# Antibody Fv substitutions against a HEAT repeat protein

The target was a HEAT repeat domain-containing protein from Streptomyces rochei, or possibly one domain of it.

Target sequence: ERWPDREDAYTTVLDTARNPNTNDDTRDVAVRVLAERWPDREDAYTTVLDTARNPNTNDDTRDVAVQALGEWWSDREDAYTTVLDIARNPNTNDDTRTAAVRALGEQWPDREDTYTTVLDIARNPNAASRGFAMHVLGDRWPDRE

Starting Fv: VH: EVQLQESGPSLVKPSQTLSLTCSVTGDSADRLLISWIRKFPGNKLEYMGYISRTGVPFYHPSLKSRISITRDTSKNQHYLQLSSVTTEDTATYYCANFPQDYWGEGTLVTVSA VL: DIVLTQSPATLSVTPGDSVSLSCRASQSVRLFLHWYQQKSHESPRLLIKYASMLESGIPSRFSGSGSGTDFTLSINSVETEDFGMYFCQQVGYNPWTFGGGTKLEIK

Backbone model:
Amino acid sequence: ERWPDREDAYTTVLDTARNPNTNDDTRDVAVRVLAERWPDREDAYTTVLDTARNPNTNDDTRDVAVQALGEWWSDREDAYTTVLDIARNPNTNDDTRTAAVRALGEQWPDREDTYTTVLDIARNPNAASRGFAMHVLGDRWPDRE
Amino acid sequence: EVQLQESGPSLVKPSQTLSLTCSVTGDSADRLLISWIRKFPGNKLEYMGYISRTGVPFYHPSLKSRISITRDTSKNQHYLQLSSVTTEDTATYYCANFPQDYWGEGTLVTVSA
Amino acid sequence: DIVLTQSPATLSVTPGDSVSLSCRASQSVRLFLHWYQQKSHESPRLLIKYASMLESGIPSRFSGSGSGTDFTLSINSVETEDFGMYFCQQVGYNPWTFGGGTKLEIK
Repeated sequence: ERWPDREDAYTTVLDTARNPNTNDDTRDVAVRVLAERWPDREDAYTTVLDTARNPNTNDDTRDVAVQALGEWWSDREDAYTTVLDIARNPNTNDDTRTAAVRALGEQWPDREDTYTTVLDIARNPNAASRGFAMHVLGDRWPDRE
Repeated sequence: EVQLQESGPSLVKPSQTLSLTCSVTGDSADRLLISWIRKFPGNKLEYMGYISRTGVPFYHPSLKSRISITRDTSKNQHYLQLSSVTTEDTATYYCANFPQDYWGEGTLVTVSA
Repeated sequence: DIVLTQSPATLSVTPGDSVSLSCRASQSVRLFLHWYQQKSHESPRLLIKYASMLESGIPSRFSGSGSGTDFTLSINSVETEDFGMYFCQQVGYNPWTFGGGTKLEIK
């Protein structure tokens, strides 16, 4: 009974996530649902990836996209490098940088670039995310310097 | 379309390790995010953690020192281990996908001397 | 952790009554709140996802509303099969947490 509606549901959610007139809360849900329900669809992945990469995306929506990349596509190299670049970019706002550091620590703890990126943020006395980066450093790499 | 079933011992002694298996069947079973949730006496639910479809676990911080969630993708089985149990770990243990629209039947585990 | 407070703890009603169950979050979870029903000796069943989206196969007498910190599950004209426990869950921020539940019982 629900099988005929799967493709219609997918295209509806995809269009909702992509539509610039969608309100922010609804877009947040659409982005999250794309990852949860259709992680094997390439258009779902590229939509979430593009949402994370676009600095004009609302901060809350960007945070959702960054978390979704880590939770559902941690095996994709361009998902990793996107989140890594967000954490490293000096123009990234503080809330989005914190979300990127969280996703890196949760989903890519074994990557050396994750460690060095989190360490660099923790050592930067001017970084607003410094305290959170120090927490992630102590949590994930307690035996390193 | 997806079915989950917990299995393991119903009685565990304090200080031992609780080990449970979640067997997942159905289409797309090998690509699910699998969560572990427990229900204490008194109807209190606790989200214990998950393992992502790519094999990366997340643990509730209060359990982090004692919990391990792993999987065997060739068998579509997921494993919960909780070490150093006490009577306060007595609960019904469930596995579920995310967003929890498929749940196992649950298995009651009693921790008693 | 985000604490979800459900009220009332117990709600006694006659079939045919309409009821509302409350879930209040200790901080905003935006729309990232789900509602579950659990009957005796059964596993939880997802009713409402993302505050207001009715899950497929759930009767239309169930509806959800709210955002941020205040959420409501409504049952229009309770049926005998509806008695049991109801839980809210926030899925906005790890660790995901559940409310303490509301027991819906026959008067």

The site spanned helices and loops, where acidic residues such as Asp28, Glu36 and Asp40 lay among arginines, valines and Trp72. Every structure and every shift in binding described here came from computation, not measurement.

Binder residues carry HC (heavy chain) or LC (light chain), and unprefixed residues belong to the target. Numbering runs sequentially along each chain, not by an antibody scheme. Each trial was compared with the baseline, the best design up to that point.

## Trial 1

HC F58N + LC Y50K ranked far worse than the starting design, which remained the baseline. HC Phe58 had rested against Glu106, while LC Tyr50 in CDR-L2 had covered Val29, Arg32 and Val33 and hydrogen-bonded to Glu36. The variant could not be placed reliably, so its contacts were unknown. Losing aromatic surface and putting a lysine near Arg32 were both plausible costs.

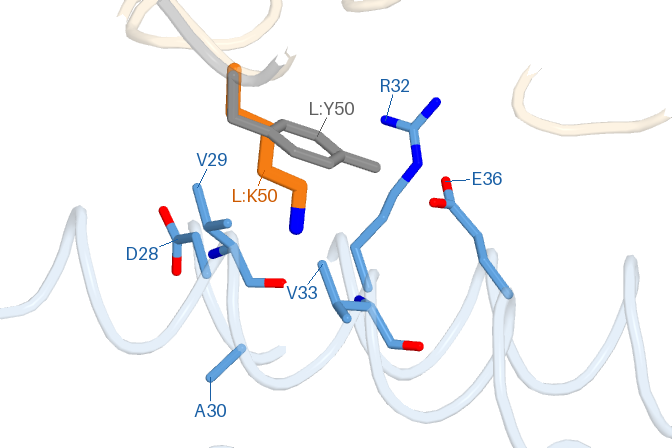
LC Y50K overlaid on the earlier pose, with the old side chain gray, the new one orange, and target residues including Val29, Arg32, Val33 and Glu36 blue. Each close-up shows one of several predicted models, with close polar atoms joined by dashes; the discussion ignores those that don't recur across predictions.

## Trial 2

With HC L33Y + LC F32N, predicted affinity fell sharply, and the pair was dropped. HC Leu33 had touched Trp72, and LC Phe32 in CDR-L1 had nestled against Asp28, Val29, Arg32 and Val64. Again no trustworthy pose emerged. A small polar asparagine probably could not replace that ring, though the bulkier tyrosine may also have crowded Trp72.

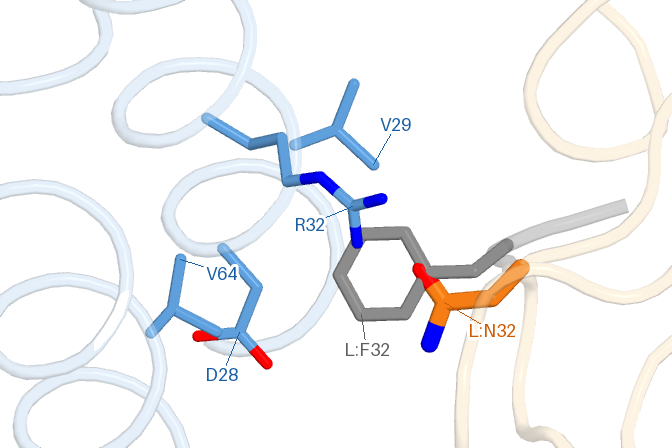
LC F32N overlaid on the earlier pose, beside Asp28, Val29, Arg32 and Val64.

## Trial 3

HC S28P + HC F98R was superior by the score and became the baseline. In CDR-H3, HC Phe98 had lain against Glu36 and Trp72. Arginine kept the tryptophan contact and added a salt bridge to Glu71, suggesting that a long, positively tipped side chain suited this aromatic and acidic patch.

HC Tyr50 also gained a hydrogen bond to Gln107, while HC Arg53 lost some packing. HC position 28 made no lasting contact in either form, but an effect of proline on loop shape could not be excluded.

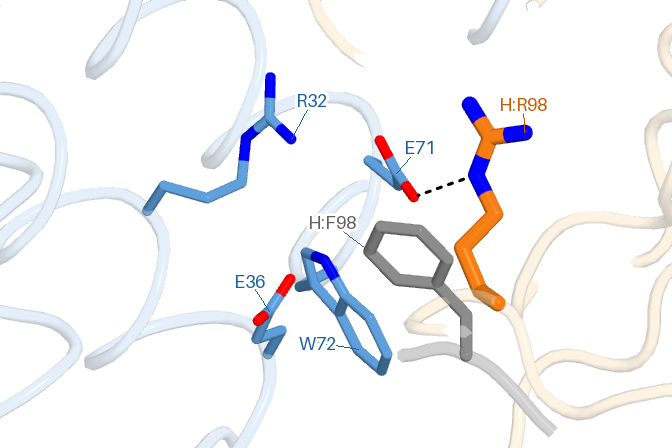
HC F98R with Arg32, Glu36, Glu71 and Trp72.

## Trial 4

HC R98L + HC Y102D ranked worse and was not kept. HC Leu98 held neither Glu71 nor Trp72, and HC Leu33 lost those same partners. HC Arg53 also lost its salt bridge to Asp40. Since HC position 102 had no stable contact before or after, removal of the arginine seemed the likelier cause.

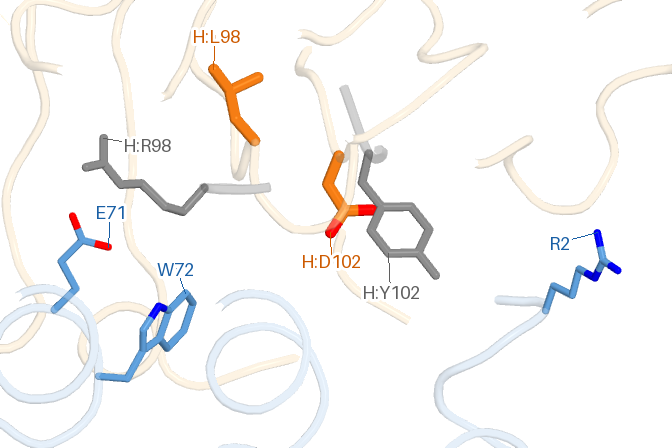
HC R98L + HC Y102D with Arg2, Glu71 and Trp72.

## Trial 5

HC R31K + HC S52T left predicted affinity essentially unchanged, and the baseline stood. In CDR-H1, HC Lys31 paired with Asp40 as the arginine had, so either positive side chain appeared adequate. In CDR-H2, HC Thr52 only grazed the target, like the serine before it.

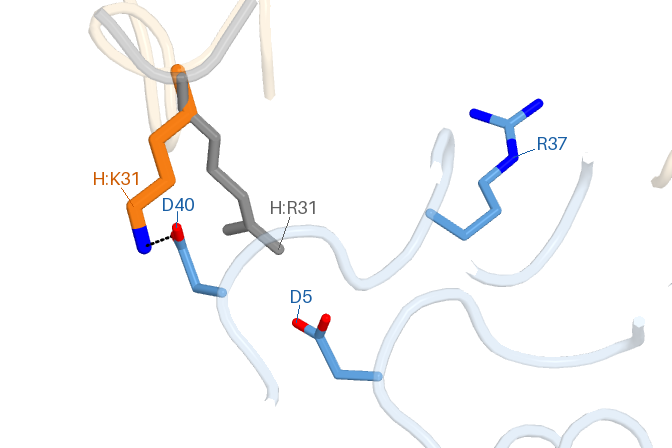
HC R31K near Asp5, Arg37 and Asp40.

## Trial 6

Predicted affinity for HC L33I + LC Y93R rose, and both substitutions were carried forward. LC Tyr93 in CDR-L3 had merely brushed Arg102. The new arginine formed a salt bridge with Asp63 and lay along Arg102, where the neighboring acid may have offset repulsion between the positive charges.

HC Ile33 kept the leucine's contact with Trp72 but not with Glu71. Elsewhere, LC Arg30 gained a salt bridge to Asp28. Better charge pairing was a reasonable explanation, although neither substitution was tested alone.

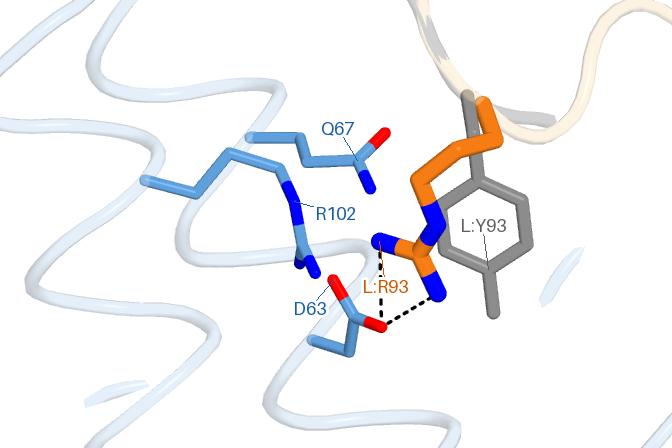
LC Y93R beside Asp63, Gln67 and Arg102.

## Trial 7

HC A29V + HC S52K + LC K49R + LC G92L ranked better, and the whole set entered the baseline. Where HC Ser52 had scarcely reached the target, lysine extended along Glu71 and hydrogen-bonded to Ser74, Gln107 and the backbones of Gly70 and Gln107. In the framework, LC Arg49 made a salt bridge to Glu36 that lysine had not, though it remained near the positive Arg37.

HC Val29 and LC Leu92 made little or no contact. LC Arg30 gained a bridge to Asp63, while HC Val56 and HC Phe58 lost their packing. The added polar contacts may have helped, but no single substitution could be credited.

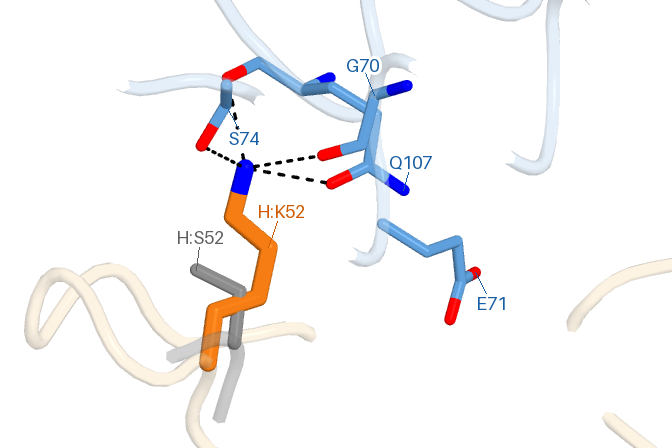
HC S52K with Gly70, Glu71, Ser74 and Gln107.

## Trial 8

HC Y50L + LC S56R + LC R93W + LC W96Q was far inferior by the score and was discarded. HC Leu50 lacked the hydroxyl of the tyrosine that had bonded to Glu71 and Gln107. LC Trp93 gave up the Asp63 salt bridge and only skimmed Arg102, and HC Lys52 lost hydrogen bonds. LC positions 56 and 96 had at most marginal contacts before and after. The lost polar interactions probably mattered, though their shares could not be separated.

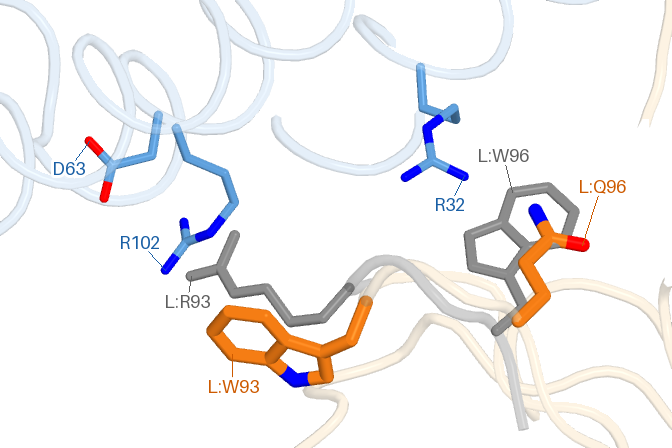
LC R93W + LC W96Q with Arg32, Asp63 and Arg102.

## Trial 9

HC K52L + HC D101E ranked level with the baseline and was not adopted. Leucine exchanged the lysine's hydrogen bonds for packing against Glu71 and Gln107. In CDR-H3, the longer HC Glu101 kept the salt bridge to Arg37 and also reached Arg2. Either these gains balanced the losses, or the lysine's hydrogen bonds were worth less than they appeared.

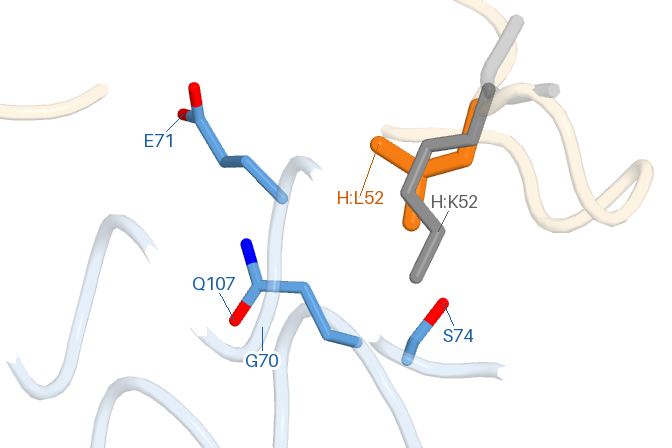
HC K52L among Gly70, Glu71, Ser74 and Gln107.

## Trial 10

After HC P99A + HC Y102W, predicted affinity held about steady, so the baseline was retained. HC Pro99 had touched Glu36 and Arg37, whereas alanine reached only Glu36. HC Trp102 lost the tyrosine's faint contact with Arg2. Neither lost contact seemed to contribute much.

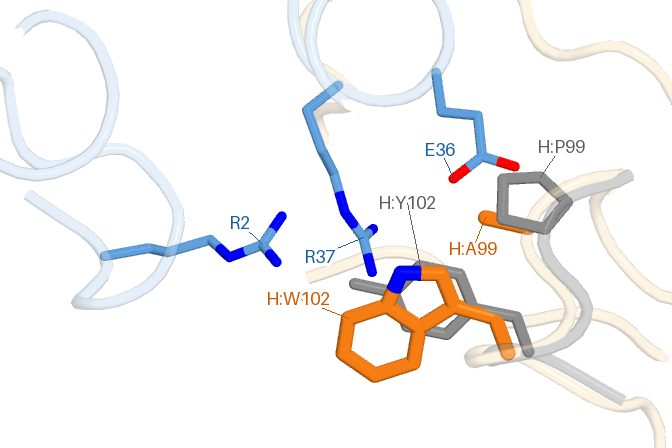
HC P99A + HC Y102W near Arg2, Glu36 and Arg37.

## Trial 11

LC L31I + LC W96Y was inferior by the score and was set aside. LC Ile31 still sat against Asp25 and Val29, and LC Tyr96 grazed Arg32 as tryptophan had, so local contacts did not explain the result. Across the interface, HC Lys52 lost hydrogen bonds, possibly a sign of a subtle shift in the pose.

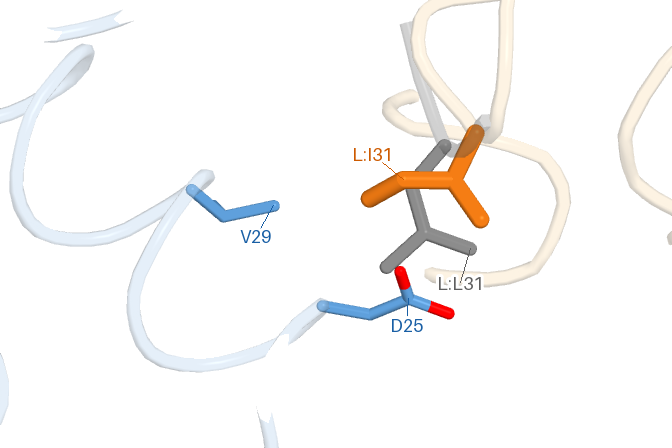
LC L31I beside Asp25 and Val29.

## Trial 12

HC V29A + HC K52G + HC T54S + HC D101E ranked about the same, leaving the baseline in place. Glycine erased all the contacts of HC Lys52, HC Ser54 traded contact with Asp75 for a hydrogen bond to Ser74, and HC position 29 stayed out of the interface. This time HC Glu101 found no steady partner.

The salt bridges from HC Arg31 to Asp40 and LC Arg49 to Glu36 also disappeared. The contacts did not explain why so much loss was tolerated, but together with trial 9 the result suggested that HC Lys52 was dispensable.

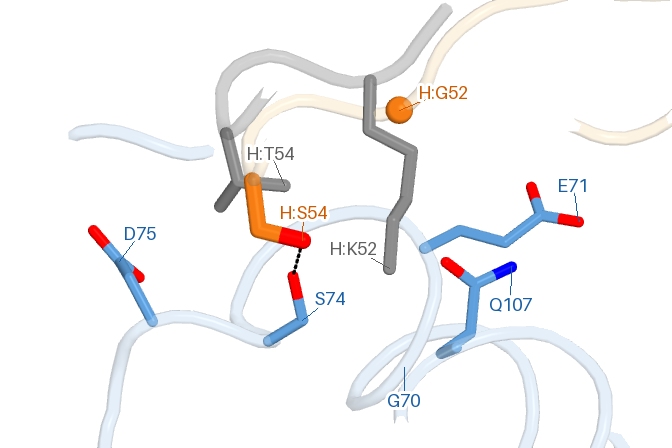
HC K52G + HC T54S with Gly70, Glu71, Ser74, Asp75 and Gln107.

## Trial 13

With LC F32I + LC Y50W, predicted affinity fell steeply, and neither substitution was kept. LC Phe32 had pressed against Asp28, Arg32 and Val64, but isoleucine only just reached Arg32 and Val64. LC Trp50 still covered Val29, Arg32 and Val33, yet lost the hydrogen bond to Glu36. Hydrogen bonds from CDR-H2 were lost too. This patch seemed to need a particular shape or polar group, beyond hydrophobicity alone.

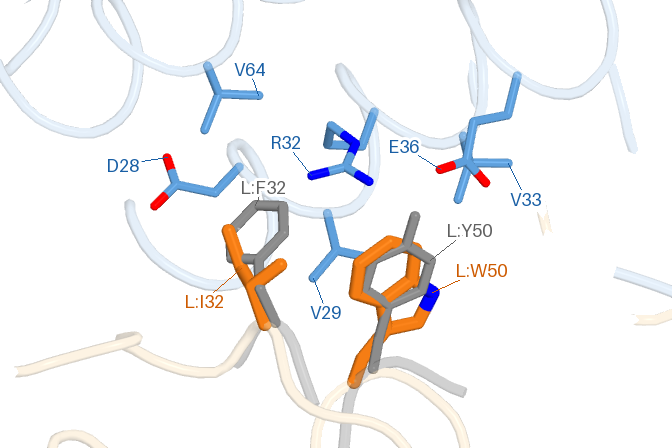
LC F32I + LC Y50W with Asp28, Val29, Arg32, Val33, Glu36 and Val64.

## Trial 14

HC R98E + LC R49K ranked worse, and the baseline held. HC Glu98 replaced the salt bridge to Glu71 with a close pair of negative charges and no longer touched Trp72. LC Lys49 lost the Glu36 bridge while staying near Arg37. Because that bridge had vanished without evident cost in trial 12, the charge reversal seemed the stronger explanation.

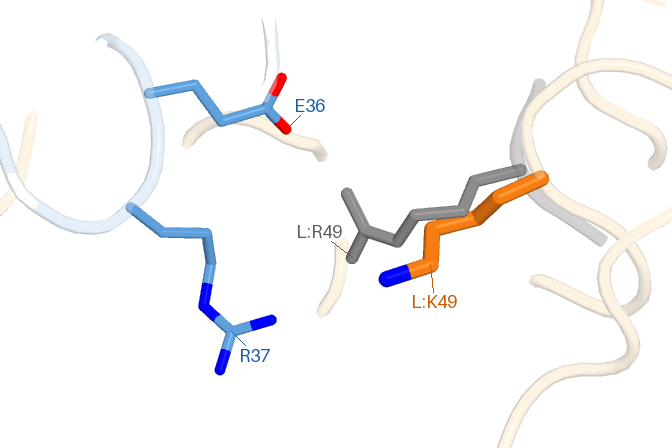
LC R49K near Glu36 and Arg37.

## Trial 15

HC Y102T + LC R93W proved far inferior by the score and was not carried forward. LC Trp93 lay against Asp63, Gln67 and Arg102 but could not form the arginine's salt bridge, and LC Arg30 also lost its bridge to Asp63. HC Thr102 gave up only a glancing contact with Arg2. As in trial 8, leaving Asp63 without the charge of LC Arg93 was a likely cost, though an indirect effect of the threonine remained possible.

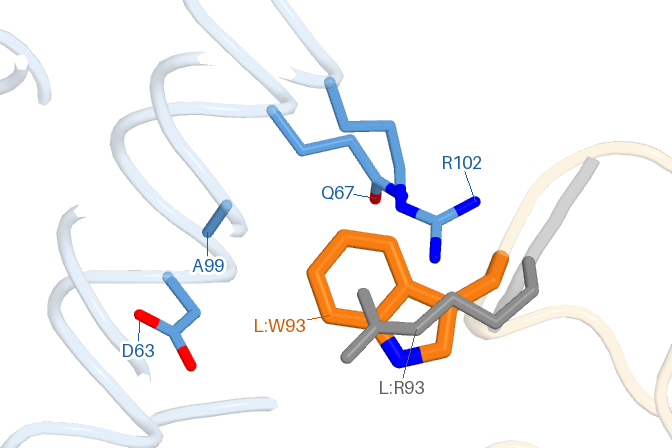
LC R93W with Asp63, Gln67, Ala99 and Arg102.

## Final design

The best design came from trial 7 and ranked far better than the start, with a confidently predicted interface. It carried HC S28P + HC A29V + HC L33I + HC S52K + HC F98R + LC K49R + LC G92L + LC Y93R.

Final Fv: VH: EVQLQESGPSLVKPSQTLSLTCSVTGDPVDRLIISWIRKFPGNKLEYMGYIKRTGVPFYHPSLKSRISITRDTSKNQHYLQLSSVTTEDTATYYCANRPQDYWGEGTLVTVSA VL: DIVLTQSPATLSVTPGDSVSLSCRASQSVRLFLHWYQQKSHESPRLLIRYASMLESGIPSRFSGSGSGTDFTLSINSVETEDFGMYFCQQVLRNPWTFGGGTKLEIK

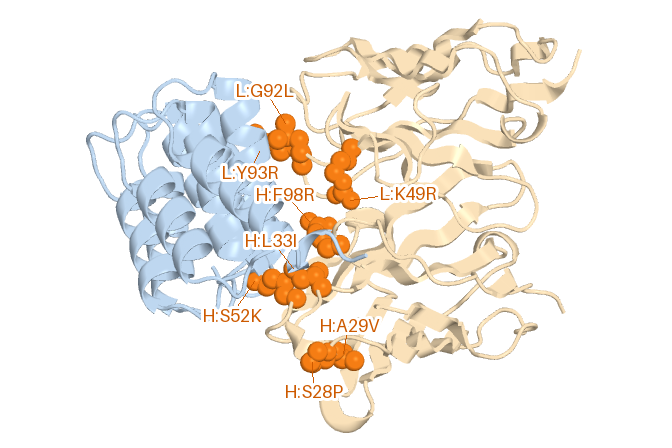
The final complex, with the target pale blue, the binder pale orange and side chains that differ from the start as orange spheres.

## What the predictions favored

The predictions favored arginines that reached the target's acids: HC Arg98 at Glu71 and Trp72, and LC Arg93 at Asp63. Each arrived in an improved design, and every variant that removed either ranked worse. They also favored keeping LC Phe32 and LC Tyr50 as aromatic cover for the valines around Arg32, with the tyrosine bonding to Glu36. LC Arg30, facing Asp28, Asp60 and Asp63, and HC Tyr50, facing Glu71 and Gln107, supported the modelled interface.

HC position 31 accepted either arginine or lysine, HC position 99 tolerated alanine, and HC position 52 allowed very different side chains. The changes to avoid were uncharged or acidic replacements for HC Arg98, tryptophan in place of LC Arg93, and reshaping the LC Phe32 and LC Tyr50 pair, even with other hydrophobic residues. Since substitutions always came in groups, each of these preferences remained an inference.